Q: The target is the NIF system FeS cluster assembly NifU N-terminal domain-containing protein.

Target sequence: MKEKLKEETSRLMAELGYSNKAIELYVNNANLGELKKQYVFTTYLGSCGDFVELYLKIDKSGIIKNGKLYYVGCPGSAASVSAMIELIKGKPINEVKKLTEHDILNELGGLPKEKIDCAKFAILTLKKAIAEYEKMKGRSEI

Starting minibinder: GEKEIRARIAELKAERAALAAEQLARGEAVETEPGPFEFPSLKTPLYLRFHAAFRESVALEQELKN

Predicted complex (target, then binder):
């Protein structure tokens, strides 16, 4: 039963122009979850009602060690925030600050034309998480 | 079934939209750039209801994929 629904979702997404990478991230709930301690937390509500909770573990050297999320919204935004997490893992914050929506689109292999702005949602979520990290660091909360 | 799960997800989306709008009206959420608005407090009763609706939606969407 669940494999039929997953296969049907994948087929519909392919018909709508989603890449194999975007489909895999979405149907497999990539990066779903939360972190339990020593994490940076942020939320982001998009203009279309998409909502994400983002958890990042960042070590003392400023390296992103892990990322997890809970998400509701369209498959394009879900795949984009998951791809963003994959791109930032293992990288220093200073490098991650330079990420753009183009990098998200490259990681995904593109998105349908009407969903291109979903990559922007992911970058805005990331920028907010970095701002929260800088605030916590300035207050010695990390 | 699938039909009931999708109906519940739609109800929760409408509930989240209404709770977000109420929070904005009360000054418990603020409009921001680049985003539409944000929640300065994650502990208010309205935010906690929004969050509960969000997490139920997450669980139901997982049920559809599993």
């Amino acid at each position: 039963m669940k494999e039929k629904l997953k296969e049907e979702t994948s087929r519909l997404m392919a018909e709508l122009g989603y890449s194999n990478k975007a489909i895999e991230l979405y149907v497999n709930n990539a990066n779903l979850g939360e972190l339990k301690k020593q994490y940076v937390f942020t939320t982001y509500l998009g203009s279309c009602g998409d909502f994400v909770e983002l958890y990042l573990k960042i070590d003392k050297s400023g390296i992103i060690k892990n990322g997890k999320l809970y998400y509701v919204g369209c498959p394009g935004s879900a795949a984009s925030v998951s791809a963003m997490i994959e791109l930032i893992k293992g990288k220093p914050i200073n490098e991650v600050k330079k990420l753009t929506e183009h990098d998200i689109l490259n990681e995904l292999g593109g998105l349908p034309k009407e969903k291109i702005d979903c990559a922007k949602f992911a970058i805005l979520t990331l920028k907010k998480a970095i701002a929260e990290y800088e605030k916590m660091k300035g207050r010695s909360e990390i | 079934g699938e039909k009931e799960i999708r109906a519940r997800i739609a109800e929760l989306k409408a509930e989240r939209a209404a709770l977000a709008a109420e929070q904005l009206a009360r000054g418990e959420a603020v409009e921001t750039e680049p985003g539409p608005f944000e929640f300065p407090s994650l502990k208010t009763p309205l935010y906690l209801r929004f969050h509960a609706a969000f997490r139920e939606s997450v669980a139901l969407e997982q049920e559809l994929k599993n």

A: Every structure and binding outcome here is a prediction, not a measurement.

Q: The first mutant changes binder Phe39, which rests against target Leu45 and Phe51, to Met. What happens?

A: It gives a large predicted loss, with no reliable placement of the binder. This hydrophobic patch may need a rigid ring more than a flexible chain.

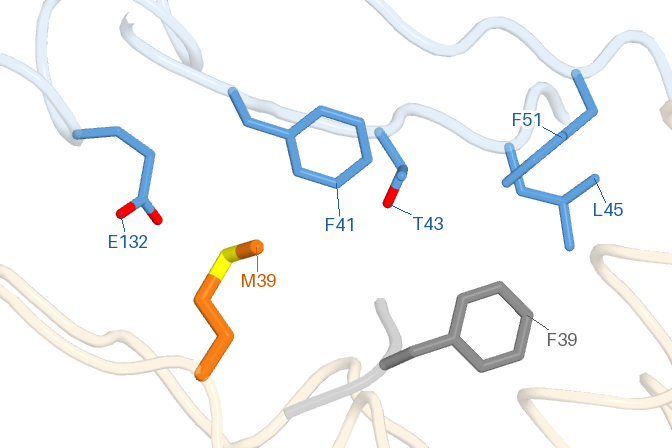
Phe39 to Met near target Leu45 and Phe51, with the old side chain gray, the new one orange and target residues blue. Here and below, any dashes link polar atoms that lie close in one sampled model; only those that persist from model to model count as bonds in the text.

Q: What about His51 to Tyr with Phe54 to Trp, in the binder's second helix? The histidine hydrogen-bonds to target Glu53, and the phenylalanine sits among target Phe51, Glu53, Tyr70, Tyr71 and Val72.

A: The predicted loss is large, and the binding arrangement becomes uncertain. Bigger rings may crowd the target's strands, though either substitution could be responsible.

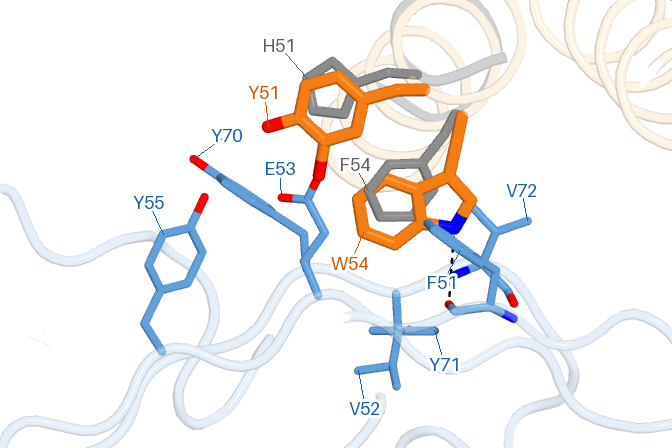
His51 to Tyr and Phe54 to Trp, with target Phe51, Glu53 and Tyr70.

Q: Binder Asn66 only grazes target Lys2. How does Asn66 to Trp fare?

A: Predicted binding is essentially unchanged, so the parent sequence stays. The tryptophan meets target Tyr26 and binder Glu61 meets target Val72, but binder Glu38 loses its salt bridge to target Lys128. These changes may cancel out.

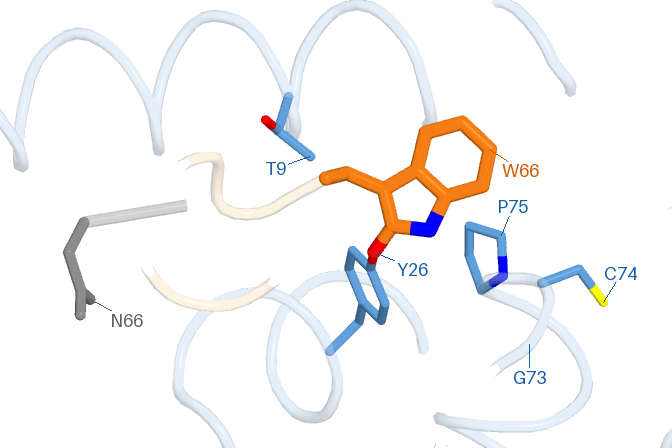
Asn66 to Trp, with target Thr9, Tyr26 and Pro75.

Q: And His51 to Arg alone, replacing that hydrogen-bond partner of target Glu53?

A: This brings a predicted gain and becomes the parent sequence. The arginine forms a salt bridge with the same glutamate. Its dependable positive charge probably suits the carboxylate better than a mostly neutral histidine does.

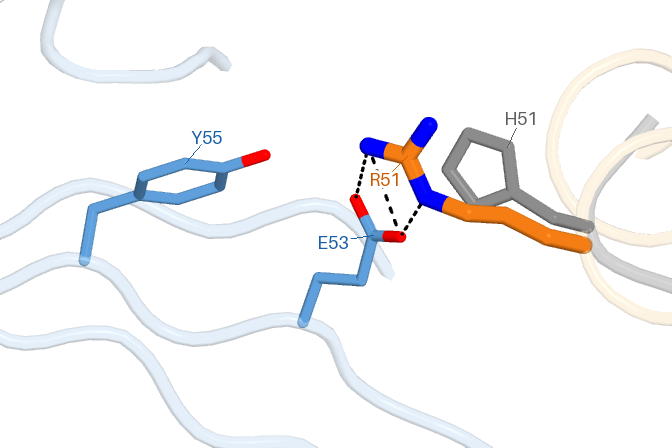
His51 to Arg, with target Glu53 and Tyr55.

Q: In the binder's first helix, Arg16 lies against target Val72. What does Arg16 to Phe do?

A: A large predicted loss follows. The ring reaches target Leu45 and Phe51, while binder Lys13 settles against target Val72. These added contacts do not explain the result.

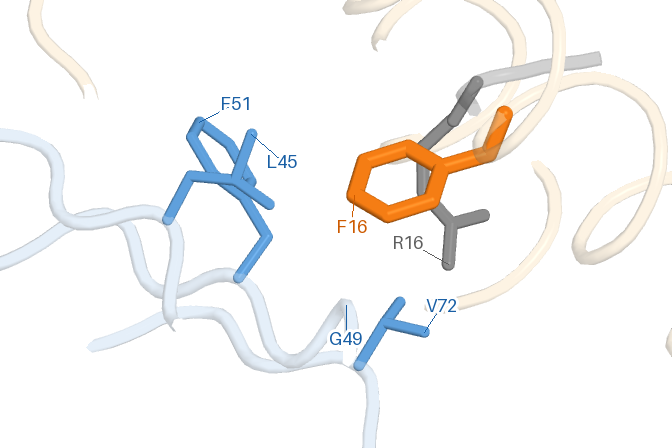
Arg16 to Phe, with target Leu45, Phe51 and Val72.

Q: Suppose Gly35 to Trp comes with Arg55 to Trp. The binder's loop glycine brushes target Tyr44, while the arginine forms salt bridges with target Glu34 and Glu53 and leans on target Tyr70.

A: That mutant shows a large predicted loss and no dependable complex. Removing the charge pairs or restricting the loop could each contribute.

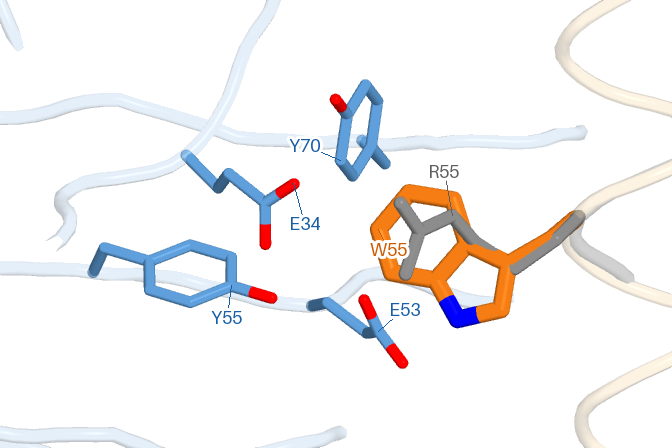
Arg55 to Trp, with target Glu34, Glu53 and Tyr70.

Q: How about Pro40 to Val with Glu61 to Asn? The proline, in a binder loop, has no lasting target contact, and the helical glutamate just skims target Val72.

A: The pair yields a predicted gain, and both enter the parent sequence. Binder Val40 still lacks a steady partner and Asn61 still skims the same valine, so the contacts reveal neither the cause nor which substitution matters.

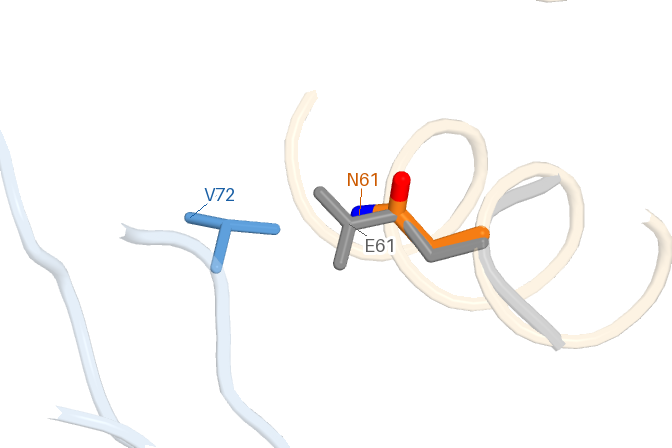
Glu61 to Asn, with target Val72.

Q: Binder Arg16 now touches target Val72 only lightly. What comes of Arg16 to Gln?

A: A predicted loss. The glutamine makes only glancing contact with target Phe51 and Val72. Arginine's charge may matter, although no salt bridge to the target accounts for it.

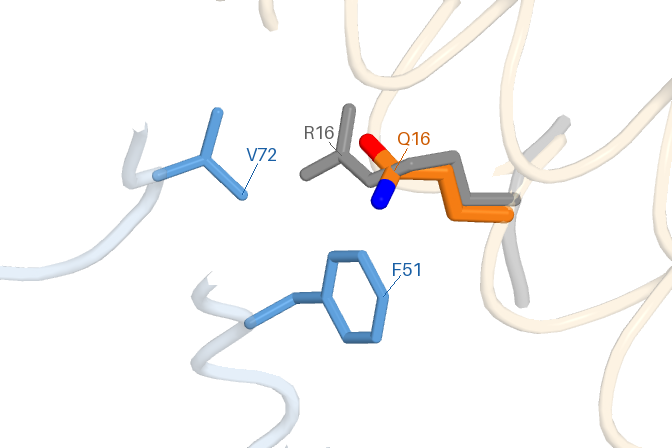
Arg16 to Gln, with target Phe51 and Val72.

Q: Ser57, in the binder's second helix, also grazes target Val72. What about Ser57 to Val?

A: The predicted loss is large, leaving the binder without a trustworthy position. Valine branches close to the backbone, which may strain the helix or crowd its neighbors.

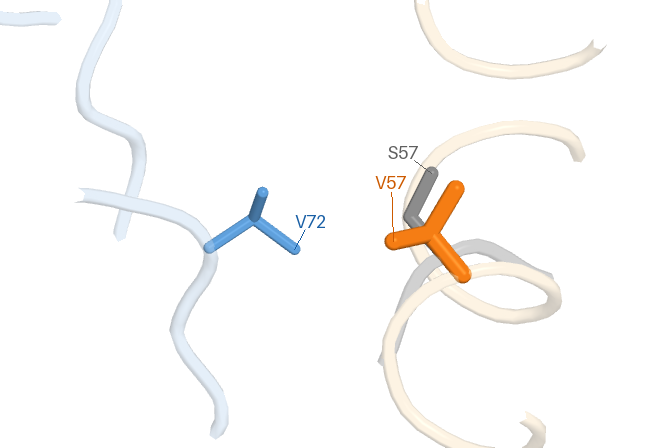
Ser57 to Val, with target Val72.

Q: Binder Arg51 holds its salt bridge to target Glu53. How does Arg51 to Phe compare?

A: It suffers a large predicted loss, and its contacts cannot be assigned reliably. Arginine, histidine and phenylalanine plausibly reflect a preference here for a charge pair, then a hydrogen bond, over a ring offering neither.

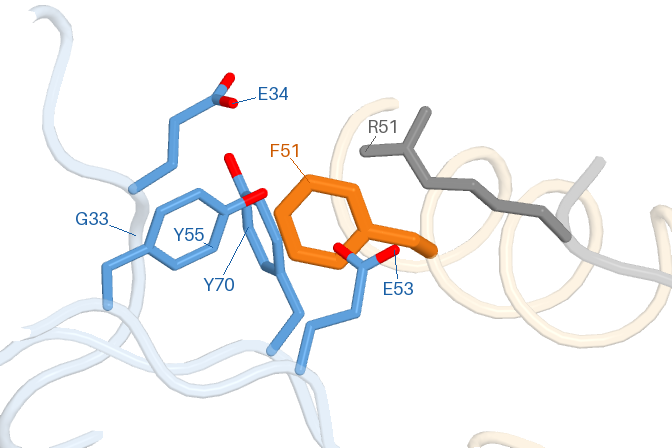
Arg51 to Phe, with target Glu34, Glu53 and Tyr55.

Q: Take Phe50 to Asp with Lys65 to Arg. The binder's ring contacts target Phe51, while the lysine lies along target Tyr26 and hydrogen-bonds to its backbone and to target Asn29.

A: Together they cause a large predicted loss, with no convincing bound structure. A charge against the target's aromatic surface is a likely cause, but the two effects are not separated.

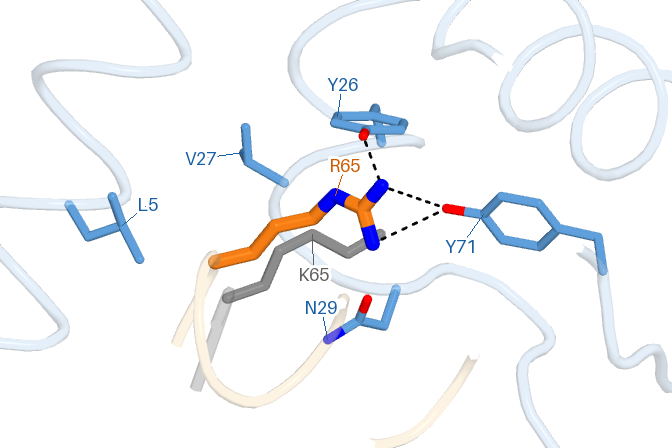
Lys65 to Arg, with target Tyr26, Asn29 and Tyr71.

Q: What of Arg16 to Trp, at the binder's light contact with target Val72?

A: It produces a large predicted loss, even though the tryptophan presses against that valine and binder Arg51 adds a hydrogen bond to target Tyr55. Since Phe, Gln and Trp all fall short, this position may favor charge and particularly dislike aromatic bulk.

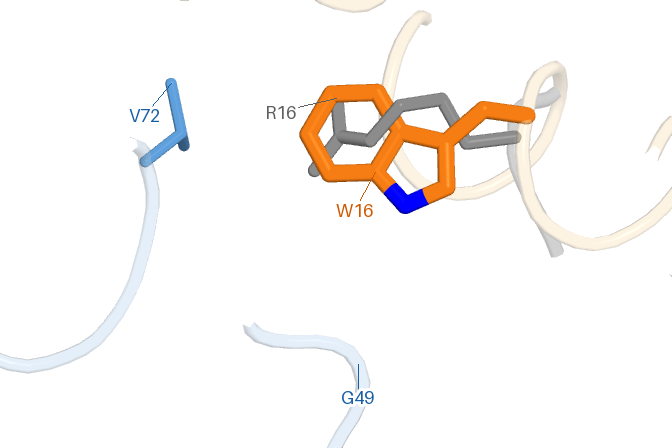
Arg16 to Trp, with target Gly49 and Val72.

Q: Pro36, in the binder's second strand, sits against target Leu45, Gly46 and Ser47. What happens with Pro36 to Tyr?

A: A large predicted gain makes this the parent sequence. The tyrosine spans target Tyr44 and Gly46 on a strand and target Lys120, Phe121 and Leu124 on a helix. Binder Thr32 now hydrogen-bonds to target Tyr44, binder Gly35 pairs its backbone with that of target Ser47, and binder Glu33 replaces Pro34 against target Leu124. The ring probably fills space that proline cannot reach, while removing proline may let the backbone align better.

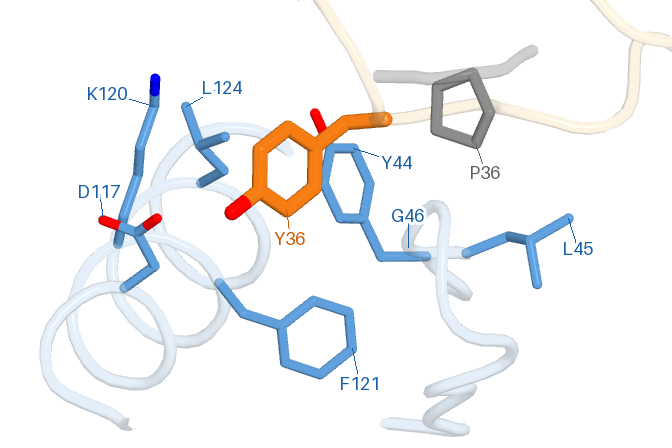
Pro36 to Tyr, with target Tyr44, Lys120, Phe121 and Leu124.

Q: And Tyr36 to Phe at that site, together with Phe39 to Leu, where the binder meets target Leu45 and Phe51?

A: The result is a predicted loss. Binder Phe36 keeps the tyrosine's partners, but Leu39 no longer reaches target Leu45. Binder Glu33 gains a salt bridge to target Lys120, and binder Lys65 loses a hydrogen bond to target Tyr71. The earlier methionine mutant points toward position 39, though the missing hydroxyl could also matter.

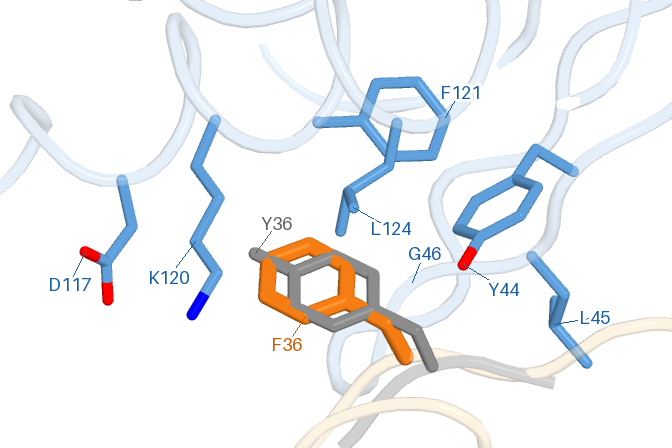
Tyr36 to Phe, with target Tyr44, Asp117, Lys120 and Phe121.

Q: What if Arg55 to Trp accompanies Asn66 to Trp? The binder's arginine engages target Glu34, Glu53 and Tyr70, and its asparagine now has a backbone hydrogen bond with target Lys2.

A: This is a predicted loss. Binder Trp55 stays against target Tyr70 without the salt bridges, binder Trp66 has no steady partner, and binder Phe37 loses contact with target Ser47. The missing charge seems the likelier cause, since Asn66 to Trp is neutral alone, albeit in an earlier parent sequence.

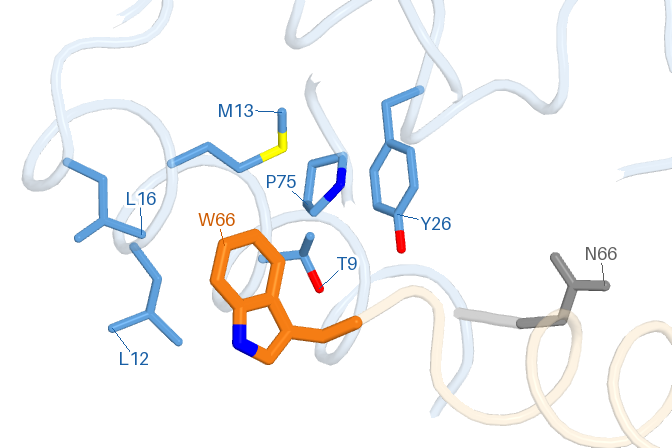
Asn66 to Trp, with target Thr9, Met13 and Tyr26.

Q: Binder Phe50 rests on target Phe51. How does Phe50 to Leu do?

A: It registers a predicted loss. The leucine keeps that contact, and binder Phe39 and Tyr47 reach target Thr43. However, binder Phe37 leaves target Ser47, and binder Lys65 loses its hydrogen bond to target Tyr71. A smaller, nonaromatic side chain may seat the helix less well.

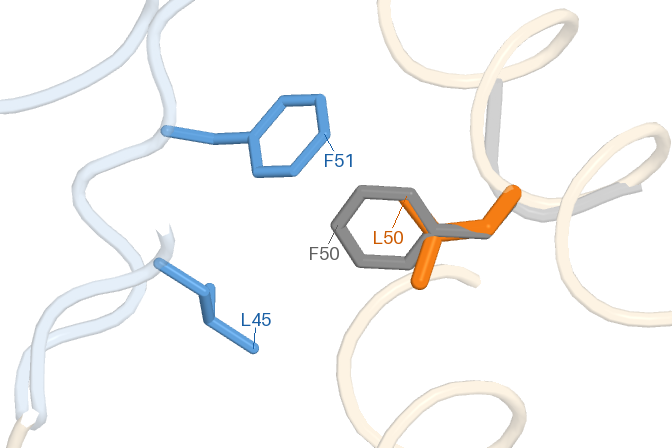
Phe50 to Leu, with target Leu45 and Phe51.

Q: Which design comes out best overall?

A: The one carrying Pro36 to Tyr, Pro40 to Val, His51 to Arg and Glu61 to Asn. It shows a large predicted gain over the start, with a confidently modelled interface.

Its sequence: GEKEIRARIAELKAERAALAAEQLARGEAVETEPGYFEFVSLKTPLYLRFRAAFRESVALNQELKN

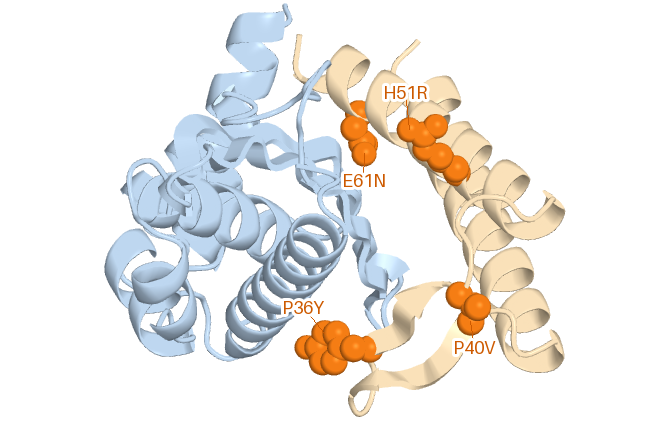
The final complex, with the target pale blue, the binder pale orange and side chains that differ from the start as orange spheres.

Q: So what does this target want from a binder?

A: The predictions favor aromatic rings on its hydrophobic surfaces: binder Tyr36 between target Tyr44 and the helix bearing Phe121, and binder Phe39, Phe50 and Phe54 around target Phe51. They also favor positive charge, with binder Arg51 and Arg55 facing target Glu53, and the latter also reaching target Glu34. Backbone hydrogen bonds from binder Gly35 and Phe37 to target Ser47 and Leu45 support the modelled interface. Binder Val40 and Asn61 are favored as a pair, for unclear reasons.

On the binder, the predictions argue against replacing Arg16, putting valine at 57, removing the rings at 39 or 50, or trading the salt-bridging arginines for aromatics.